# Nanobody mutations at the interface with a DUF433 protein

The target is a DUF433 domain-containing protein from Herpetosiphon.

Target sequence: MMMNIEDFFEFRADGAIRIRGHRIDLAHILPYYHDGYSPEMIGLEFPSLPLTTIYAAILYYLSNQVRVDAYMETYFASAQAAITAHEAQATSPVSQRLVMRRNQAA

Starting nanobody, numbered sequentially along the chain: QVQLQESGGGLVQAGGSLRLSCAASGRTPSINFMGWFRQAPGKEREFVAAISSRWRIINYADSVKGRFTISRDNAKNTVYLQMNSLKPEDTAVYYCAALTYTADGSPTYYWGQGTQVTVSS

The predicted pose of the binder on its target:
């Protein structure tokens, strides 16, 4: 039985490329690869992922760089929006106490 | 656990320049996003500039485009904000922010304590 590398992923309608069966997106893994982590080291950061899945993510990126680069640009824009929205929630009285506790715990 | 430390703030005359630095320390997983936000007295914290890791995606708030430049040293997990042609309206506490993801894919946000920038007219 021939396995298709795309079978490792769920290509979602919102544009996310998710690891099939997990809450982890391709965009969560690739920064580790670019920072020089080996697949085995990435496995220590994401213990729920089989090593074969991590190798598949890297192979997919290397084989589809144009598509993945475009995906990463969309992902970055979404991350910026999420941080902005997270901060906006943090200005409410309840959220303000939670943010202060988090910052002080550091 | 990541700690962010800003430096480089201070008092400067309008038209002047400052360079802010933000260094990440502690156990630092790969950081997907690093950037700068600012908060003036009585105002909500607002986005200033952000940079991704190796994709070199850079975004600026409209109010700072052409005057501020963000850069990142990925090997040191440090971002810099070069602020030129400063205006009194740029007076604020500047906060560094970072985004990483945990093992289960959940986002984790880190904030520095802030550095004061004051631009006198």
């Amino acid at each position: 039985m021939m396995m298709n590398i795309e079978d490792f992923f769920e290509f979602r309608a919102d544009g996310a490329i998710r690891i099939r069966g997990h809450r982890i997106d391709l965009a969560h893994i690739l920064p580790y690869y670019h920072d020089g982590y080996s697949p085995e080291m990435i496995g220590l950061e994401f213990p729920s992922l089989p090593l074969t899945t991590i190798y598949a993510a890297i192979l997919y990126y290397l084989s589809n760089q144009v598509r993945v680069d475009a995906y990463m640009e969309t992902y970055f824009a979404s991350a910026q929006a999420a941080i902005t929205a997270h901060e906006a929630q943090a200005t409410s009285p309840v959220s303000q106490r939670l943010v202060m506790r988090r910052n002080q715990a550091a | 656990q990541v700690q962010l430390q800003e430096s480089g703030g201070g008092l400067v005359q309008a038209g002047g320049s400052l360079r802010l630095s933000c260094a990440a320390s502690g156990r630092t997983p790969s950081i997907n996003f690093m950037g700068w936000f600012r908060q003036a007295p009585g105002k909500e914290r607002e986005f200033v500039a952000a940079i991704s890791s190796r994709w070199r995606i850079i975004n600026y708030a409209d109010s700072v485009k052409g005057r501020f430049t963000i850069s990142r040293d990925n090997a040191k997990n440090t971002v810099y904000l070069q602020m030129n042609s400063l205006k009194p309206e740029d007076t604020a506490v500047y906060y560094c922010a970072a985004l990483t993801y945990t093992a289960d894919g959940s986002p984790t946000y880190y904030w520095g304590q802030g550095t004061q920038v004051t631009v006198s007219s």

Nothing here is measured in a laboratory: every structure and every effect is a computational prediction.

## CDR3 and its neighbouring loops

Consider first Asp104Asn in CDR3, which is predicted to worsen binding relative to the parent (the best design so far, here the starting nanobody). Asp104 only grazes target Arg23 and Ile24, and the variant cannot be placed reliably on the target. A negative charge near that arginine may help, but such faint contacts explain little. Asp104 stays.

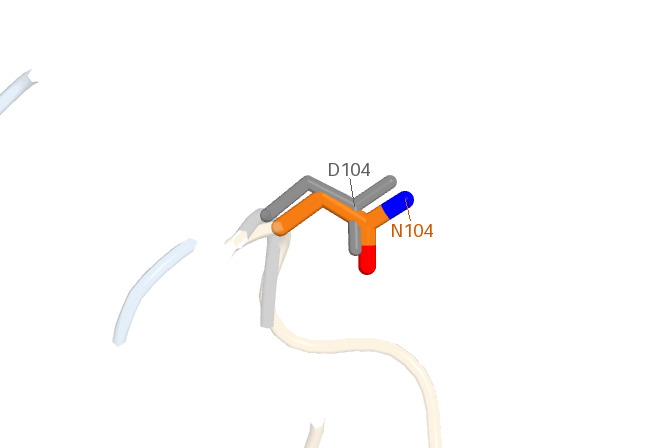
Asp104Asn, with the old side chain gray and the new one orange; target residues, blue in close-ups, are too distant to appear here. Here and below, any dashes link polar atoms that lie close in one sampled model; only those that persist from model to model count as bonds in the text.

Once Phe33Thr in CDR1 and Tyr109Val in CDR3 are introduced, the nanobody is expected to bind far more loosely. In the parent, Phe33 lies against target Phe76, Gln80 and Ile83, and Tyr109 against target Ile83 and His86. The variant has no dependable binding mode and is dropped. Removing both rings probably uncovers this helical surface, although their separate effects are unknown.

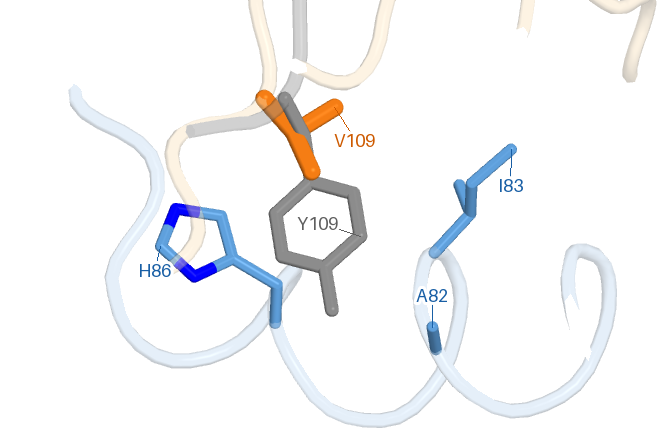
Tyr109Val beside target Ala82, Ile83 and His86.

If Phe33Leu is tested with Arg54Gly in CDR2, the pair should come out about level with the parent in predicted binding. Leu33 keeps target Gln80 and Ile83 and exchanges Phe76 for Ala79, suggesting that another sizeable hydrophobic side chain can serve here. Gly54 gives up most of the arginine's contact with target His34. The parent is retained.

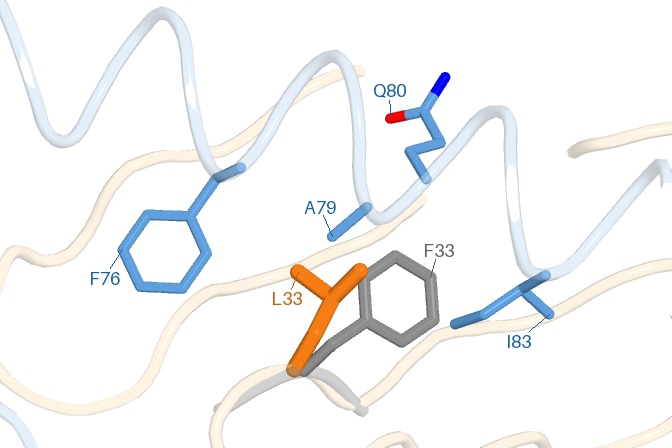
Phe33Leu among target Phe76, Ala79, Gln80 and Ile83.

Carrying Asn32Ala in CDR1 and Asp104Gly, the binder forms a weaker modelled interaction than the parent. Ala32 keeps target Pro31 and reaches Phe76, but loses the asparagine's hydrogen bond to the backbone of target Ala27. Position 104 remains peripheral. The whole binder shifts, gaining CDR3 backbone hydrogen bonds while Phe33 leaves target Phe76 and Tyr109 leaves target His86. Either mutation could be responsible, and neither is kept.

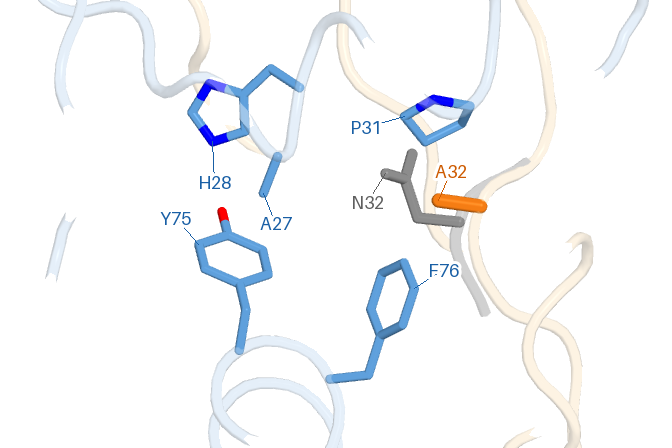
Asn32Ala with target Ala27, His28, Pro31, Tyr75 and Phe76.

Consider Thr102Met with Gly105Ala, a CDR3 pair predicted to worsen binding greatly. Thr102 only brushes target Phe46, as Gly105 does target Arg23, Ile24 and His28, yet the variant has no convincing bound arrangement. Such slight contacts do not explain the loss; the loop may need glycine's backbone freedom or lack room for larger residues. Both mutations are discarded.

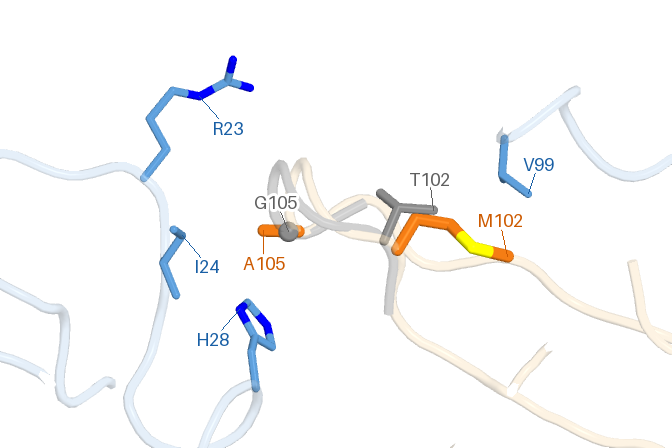
Gly105Ala and Thr102Met with target Arg23, Ile24, His28 and Val99.

Once Tyr109Lys is made alone, the nanobody is predicted to hold the target far more loosely. The ring that covers target Ile83 and His86 is gone, and the binder's placement becomes uncertain. A flexible, charged chain is presumably a poor substitute for a broad ring against isoleucine. Tyr109 stays.

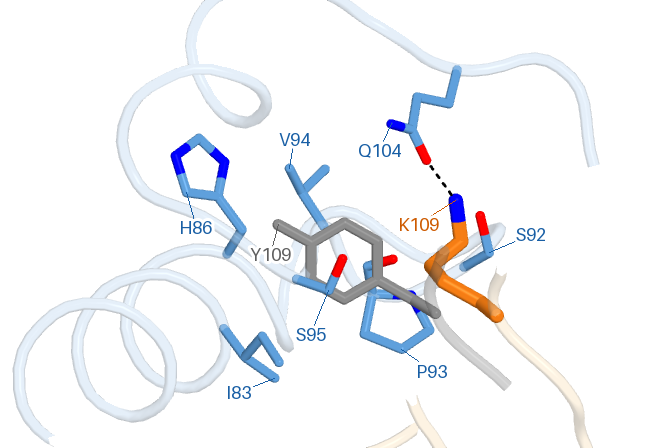
Tyr109Lys with target Ile83, His86 and the stretch from Ser92 to Ser95.

## The loops around target Pro31, Phe46 and Phe76

If Asn32Tyr is tested, it should come out ahead of the parent in predicted affinity. Asn32 touches target Pro31 and hydrogen-bonds to the Ala27 backbone. The tyrosine gives up that bond but keeps Pro31 and extends to target Tyr75 and Phe76. This aromatic bridge between two helices appears to outweigh the accompanying loss of binder Ser30's contacts, including its hydrogen bond to target Asp35. The variant becomes the parent.

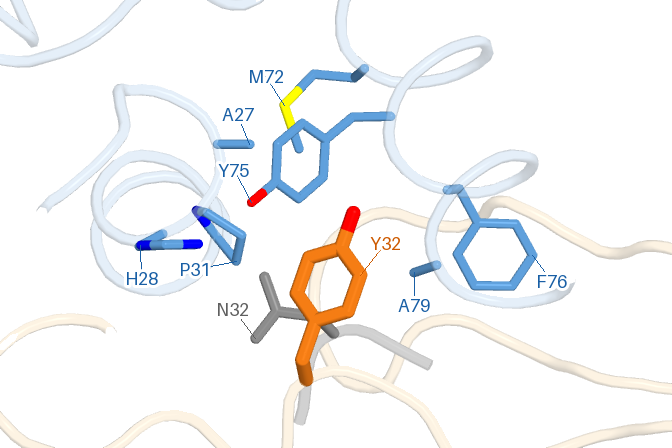
Asn32Tyr among target residues including Ala27, Pro31, Tyr75 and Phe76.

Carrying Asn59Gln in CDR2 and Thr102Pro, the binder forms a far weaker predicted interaction than this parent. Asn59 rests on target Phe76 and hydrogen-bonds to Gln80, while Thr102 skims target Phe46. The variant yields no trustworthy complex and is set aside. A longer amide might misplace the bond, or proline might distort CDR3; this trial cannot distinguish the two.

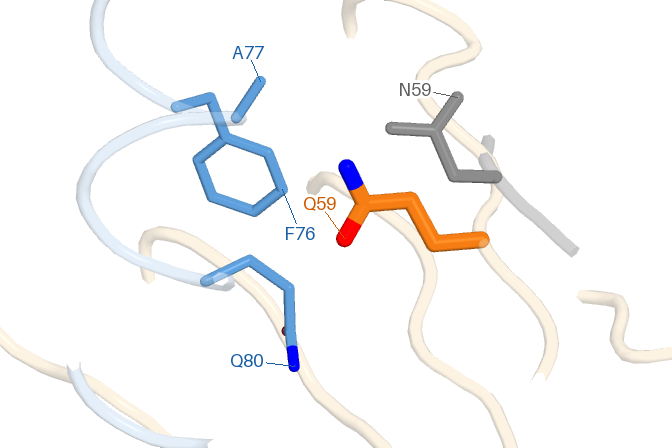
Asn59Gln beside target Phe76, Ala77 and Gln80.

Consider Thr102Ser, which is predicted to improve binding. Serine, like threonine, makes only glancing contact with target Phe46, so the contacts do not account for the gain. Removing a methyl group while keeping the hydroxyl may let the loop settle more easily. The mutation joins Asn32Tyr in the parent.

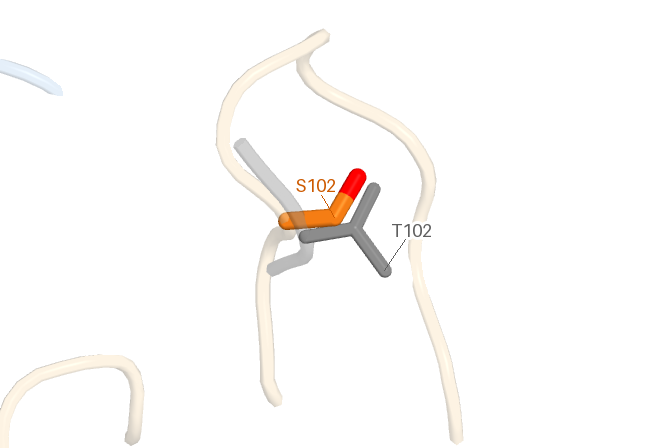
Thr102Ser, with no target residue near enough to be drawn.

Once Ser52Thr and Arg54Gln are placed in CDR2, the nanobody is expected to bind much more loosely. Position 52 meets target Phe76 either way. Arg54, however, now lies along target Pro31, Tyr32 and Tyr37 and forms a salt bridge with Asp35, whereas Gln54 reaches only Pro31 and His34. Losing the charge pair is a plausible cause, since it was absent when Arg54Gly was tolerated, but the added methyl of Thr52 may also matter. Neither is kept.

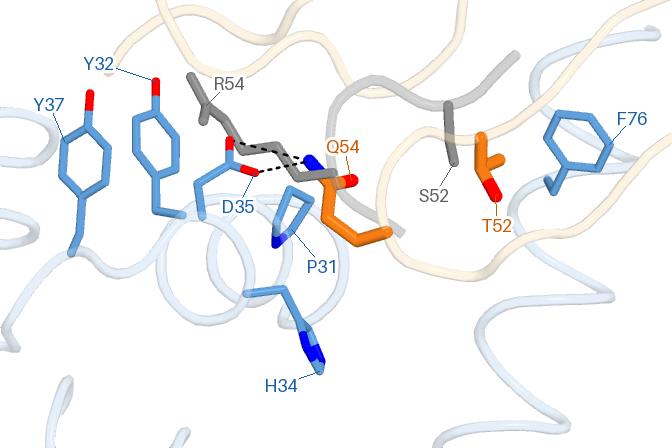
Arg54Gln and Ser52Thr with target Pro31, Tyr32, His34, Asp35, Tyr37 and Phe76.

## The helical face from target Met72 to Ile83

If Phe33Arg is tested, its computed binding should fall far behind the parent's. Phe33 now fits against target Phe76, Ala79, Gln80 and Ile83, and with arginine no reliable complex emerges. This largely nonpolar patch, which accepted leucine, probably cannot compensate for burying a charge. Phe33 is retained.

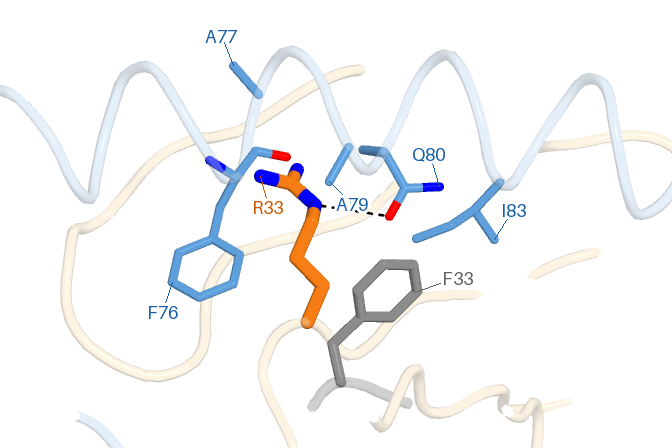
Phe33Arg facing target Phe76, Ala77, Ala79, Gln80 and Ile83.

Carrying Leu99Gln in CDR3, the binder forms a much weaker modelled interaction than the parent. Leucine sits against target Ala79, which glutamine scarcely reaches, and binder Ala50 and Asn59 also lose contact with target Phe76. A polar amide seems ill suited to covering alanine's methyl group. Leu99 stays.

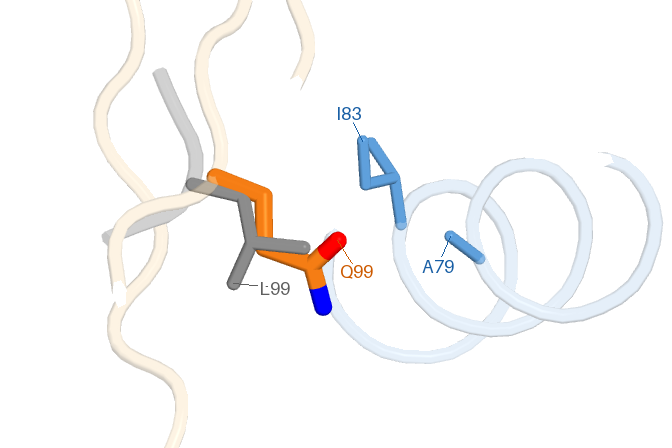
Leu99Gln beside target Ala79 and Ile83.

Consider Ile57Ala in CDR2, which is predicted to weaken binding sharply. Isoleucine spans target Met72, Glu73 and Phe76, whereas alanine reaches only Phe76. The short side chain probably leaves too much of the helix uncovered, and the mutation is dropped.

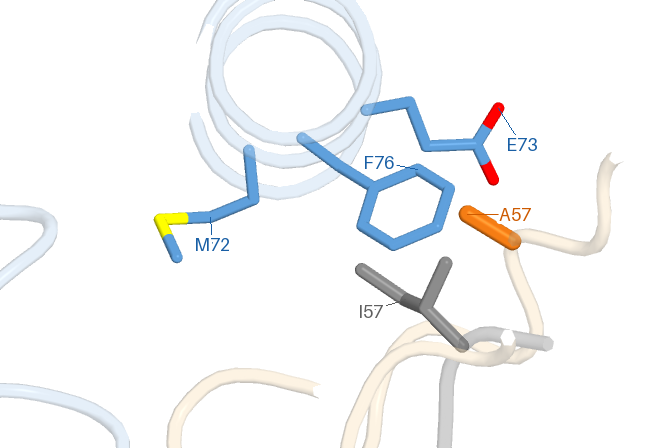
Ile57Ala with target Met72, Glu73 and Phe76.

Once Ile57Ser is made instead, the nanobody is again expected to bind far more loosely than the parent. Serine keeps target Phe76 and hydrogen-bonds to Glu73, but loses the packing against Met72 and Glu73. Elsewhere, binder Ser30 regains its contacts while Pro29 loses a backbone hydrogen bond to target Tyr32. A new polar bond apparently cannot replace the missing bulk, and the parent stands.

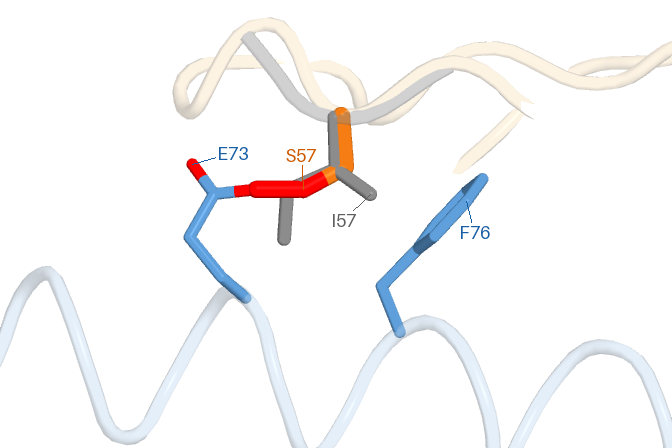
Ile57Ser beside target Glu73 and Phe76, with the parent laid onto the variant's pose.

If Ile57Trp is tested with Ala103Ser in CDR3, the pair should come out ahead of the parent in predicted affinity. Trp57 leaves target Met72 but lies across Phe76 and Gln80 and hydrogen-bonds to Glu73, its indole offering both bulk and a donor. Binder Tyr32 gains a bond to the backbone of target Ala27, and binder Trp55 reaches target Phe76. Position 103 stays marginal, making tryptophan the likelier contributor, though no trial isolates it. Both mutations enter the parent.

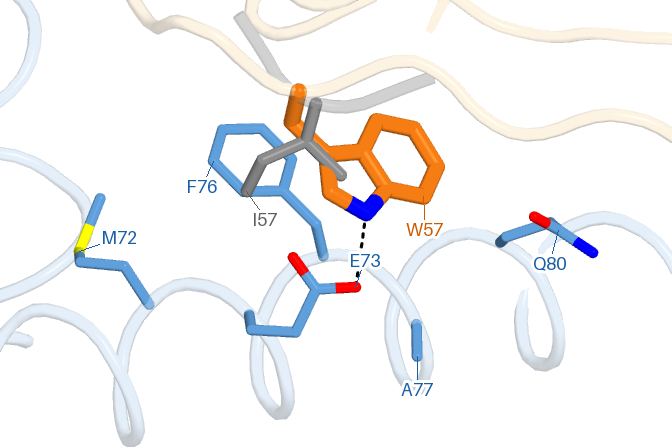
Ile57Trp with target Met72, Glu73, Phe76, Ala77 and Gln80.

## CDR3 at target His28 and Tyr75

Carrying Tyr101Gly, the binder forms a far weaker predicted interaction than the parent. Tyr101 rests against target His28 and Tyr75, while glycine makes no lasting contact. The binder shifts, and its Pro29 and Tyr32 lose their hydrogen bonds to the target. The side chain at 101 therefore seems to brace the binding orientation, and it is retained.

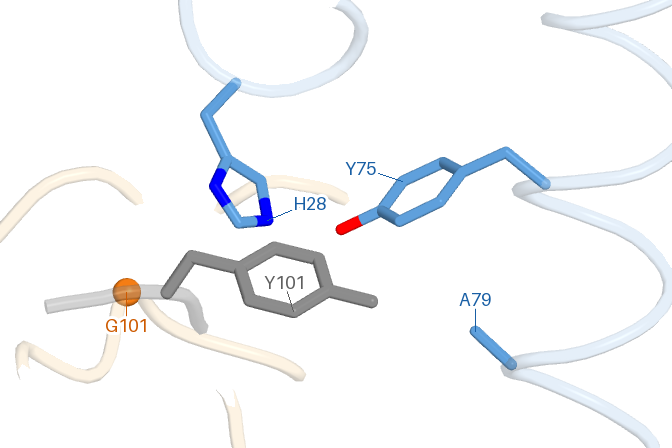
Tyr101Gly beside target His28, Tyr75 and Ala79.

Consider Pro29Ser in CDR1 with Tyr101Ile, a pair predicted to leave binding about unchanged. Ser29 preserves the hydrogen bond to target Tyr32, which needs only the binder's backbone. Ile101 loses target Tyr75 but keeps His28, which binder Tyr32 now also touches. Neither mutation is carried forward.

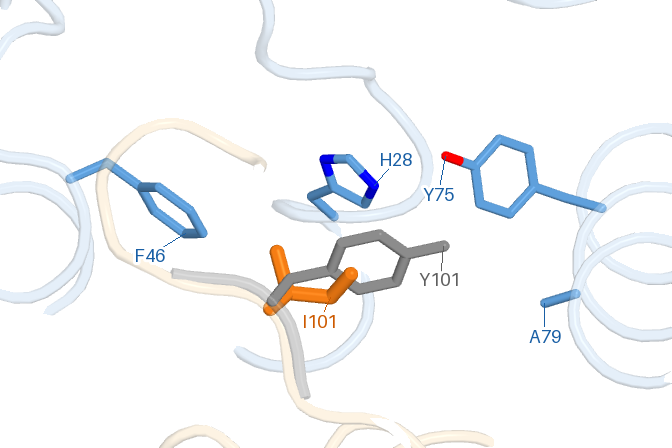
Tyr101Ile with target His28, Phe46, Tyr75 and Ala79.

Once Tyr101Ile is made alone, the nanobody is expected to bind much as before. Isoleucine again holds target His28 without Tyr75, and binder Tyr32 moves its hydrogen bond from the backbone of target Ala27 to that of His28. Set beside the glycine trial, this suggests that position 101 needs hydrophobic bulk but not necessarily a ring. The parent is unchanged.

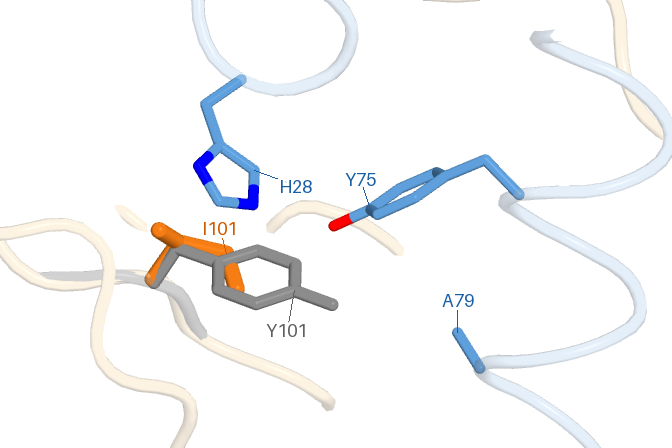
Tyr101Ile as a single mutation, beside target His28, Tyr75 and Ala79.

## The interface as a whole

The best design carries Asn32Tyr, Ile57Trp, Thr102Ser and Ala103Ser. It is predicted to bind far better than the starting nanobody, and its interface is modelled with confidence.

Final sequence: QVQLQESGGGLVQAGGSLRLSCAASGRTPSIYFMGWFRQAPGKEREFVAAISSRWRWINYADSVKGRFTISRDNAKNTVYLQMNSLKPEDTAVYYCAALTYSSDGSPTYYWGQGTQVTVSS

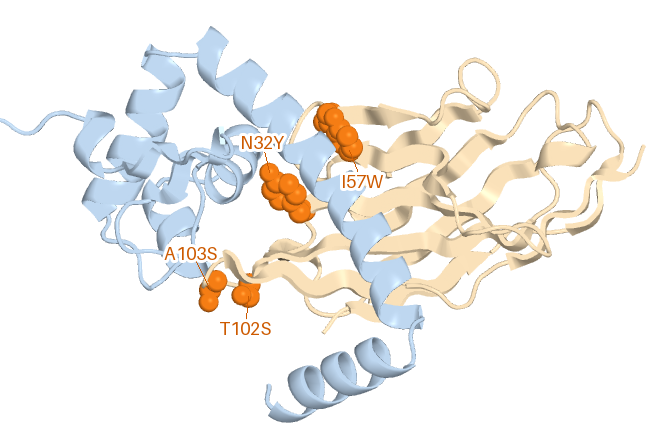
The final complex, with the target pale blue, the binder pale orange and the side chains that differ from the start as orange spheres.

The predictions favor broad hydrophobic coverage of the target's helical face from Met72 to His86. On the binder, this means tyrosine at 32 to bridge target Pro31, Tyr75 and Phe76, phenylalanine or perhaps leucine at 33, leucine at 99 and tyrosine at 109. Position 57 calls for a large residue, with tryptophan in the best design, and 101 accepts tyrosine or isoleucine. Binder Trp55 and the framework aromatics Phe37, Phe47 and Trp111 extend this surface, although no trial varies them.

Around this core, the favored design pairs binder Arg54 with target Asp35, binder Arg45 with target Glu87 and binder Asn59 with target Gln80, none of them tested alone. Serine is preferred to threonine at 102, and aspartate to asparagine at 104. The predictions argue against very small side chains at 57 or 101, against positive charge at 33 or 109 and against a polar amide at 99. Less certainly, they also disfavor enlarging or stiffening the CDR3 residues at 102 and 105.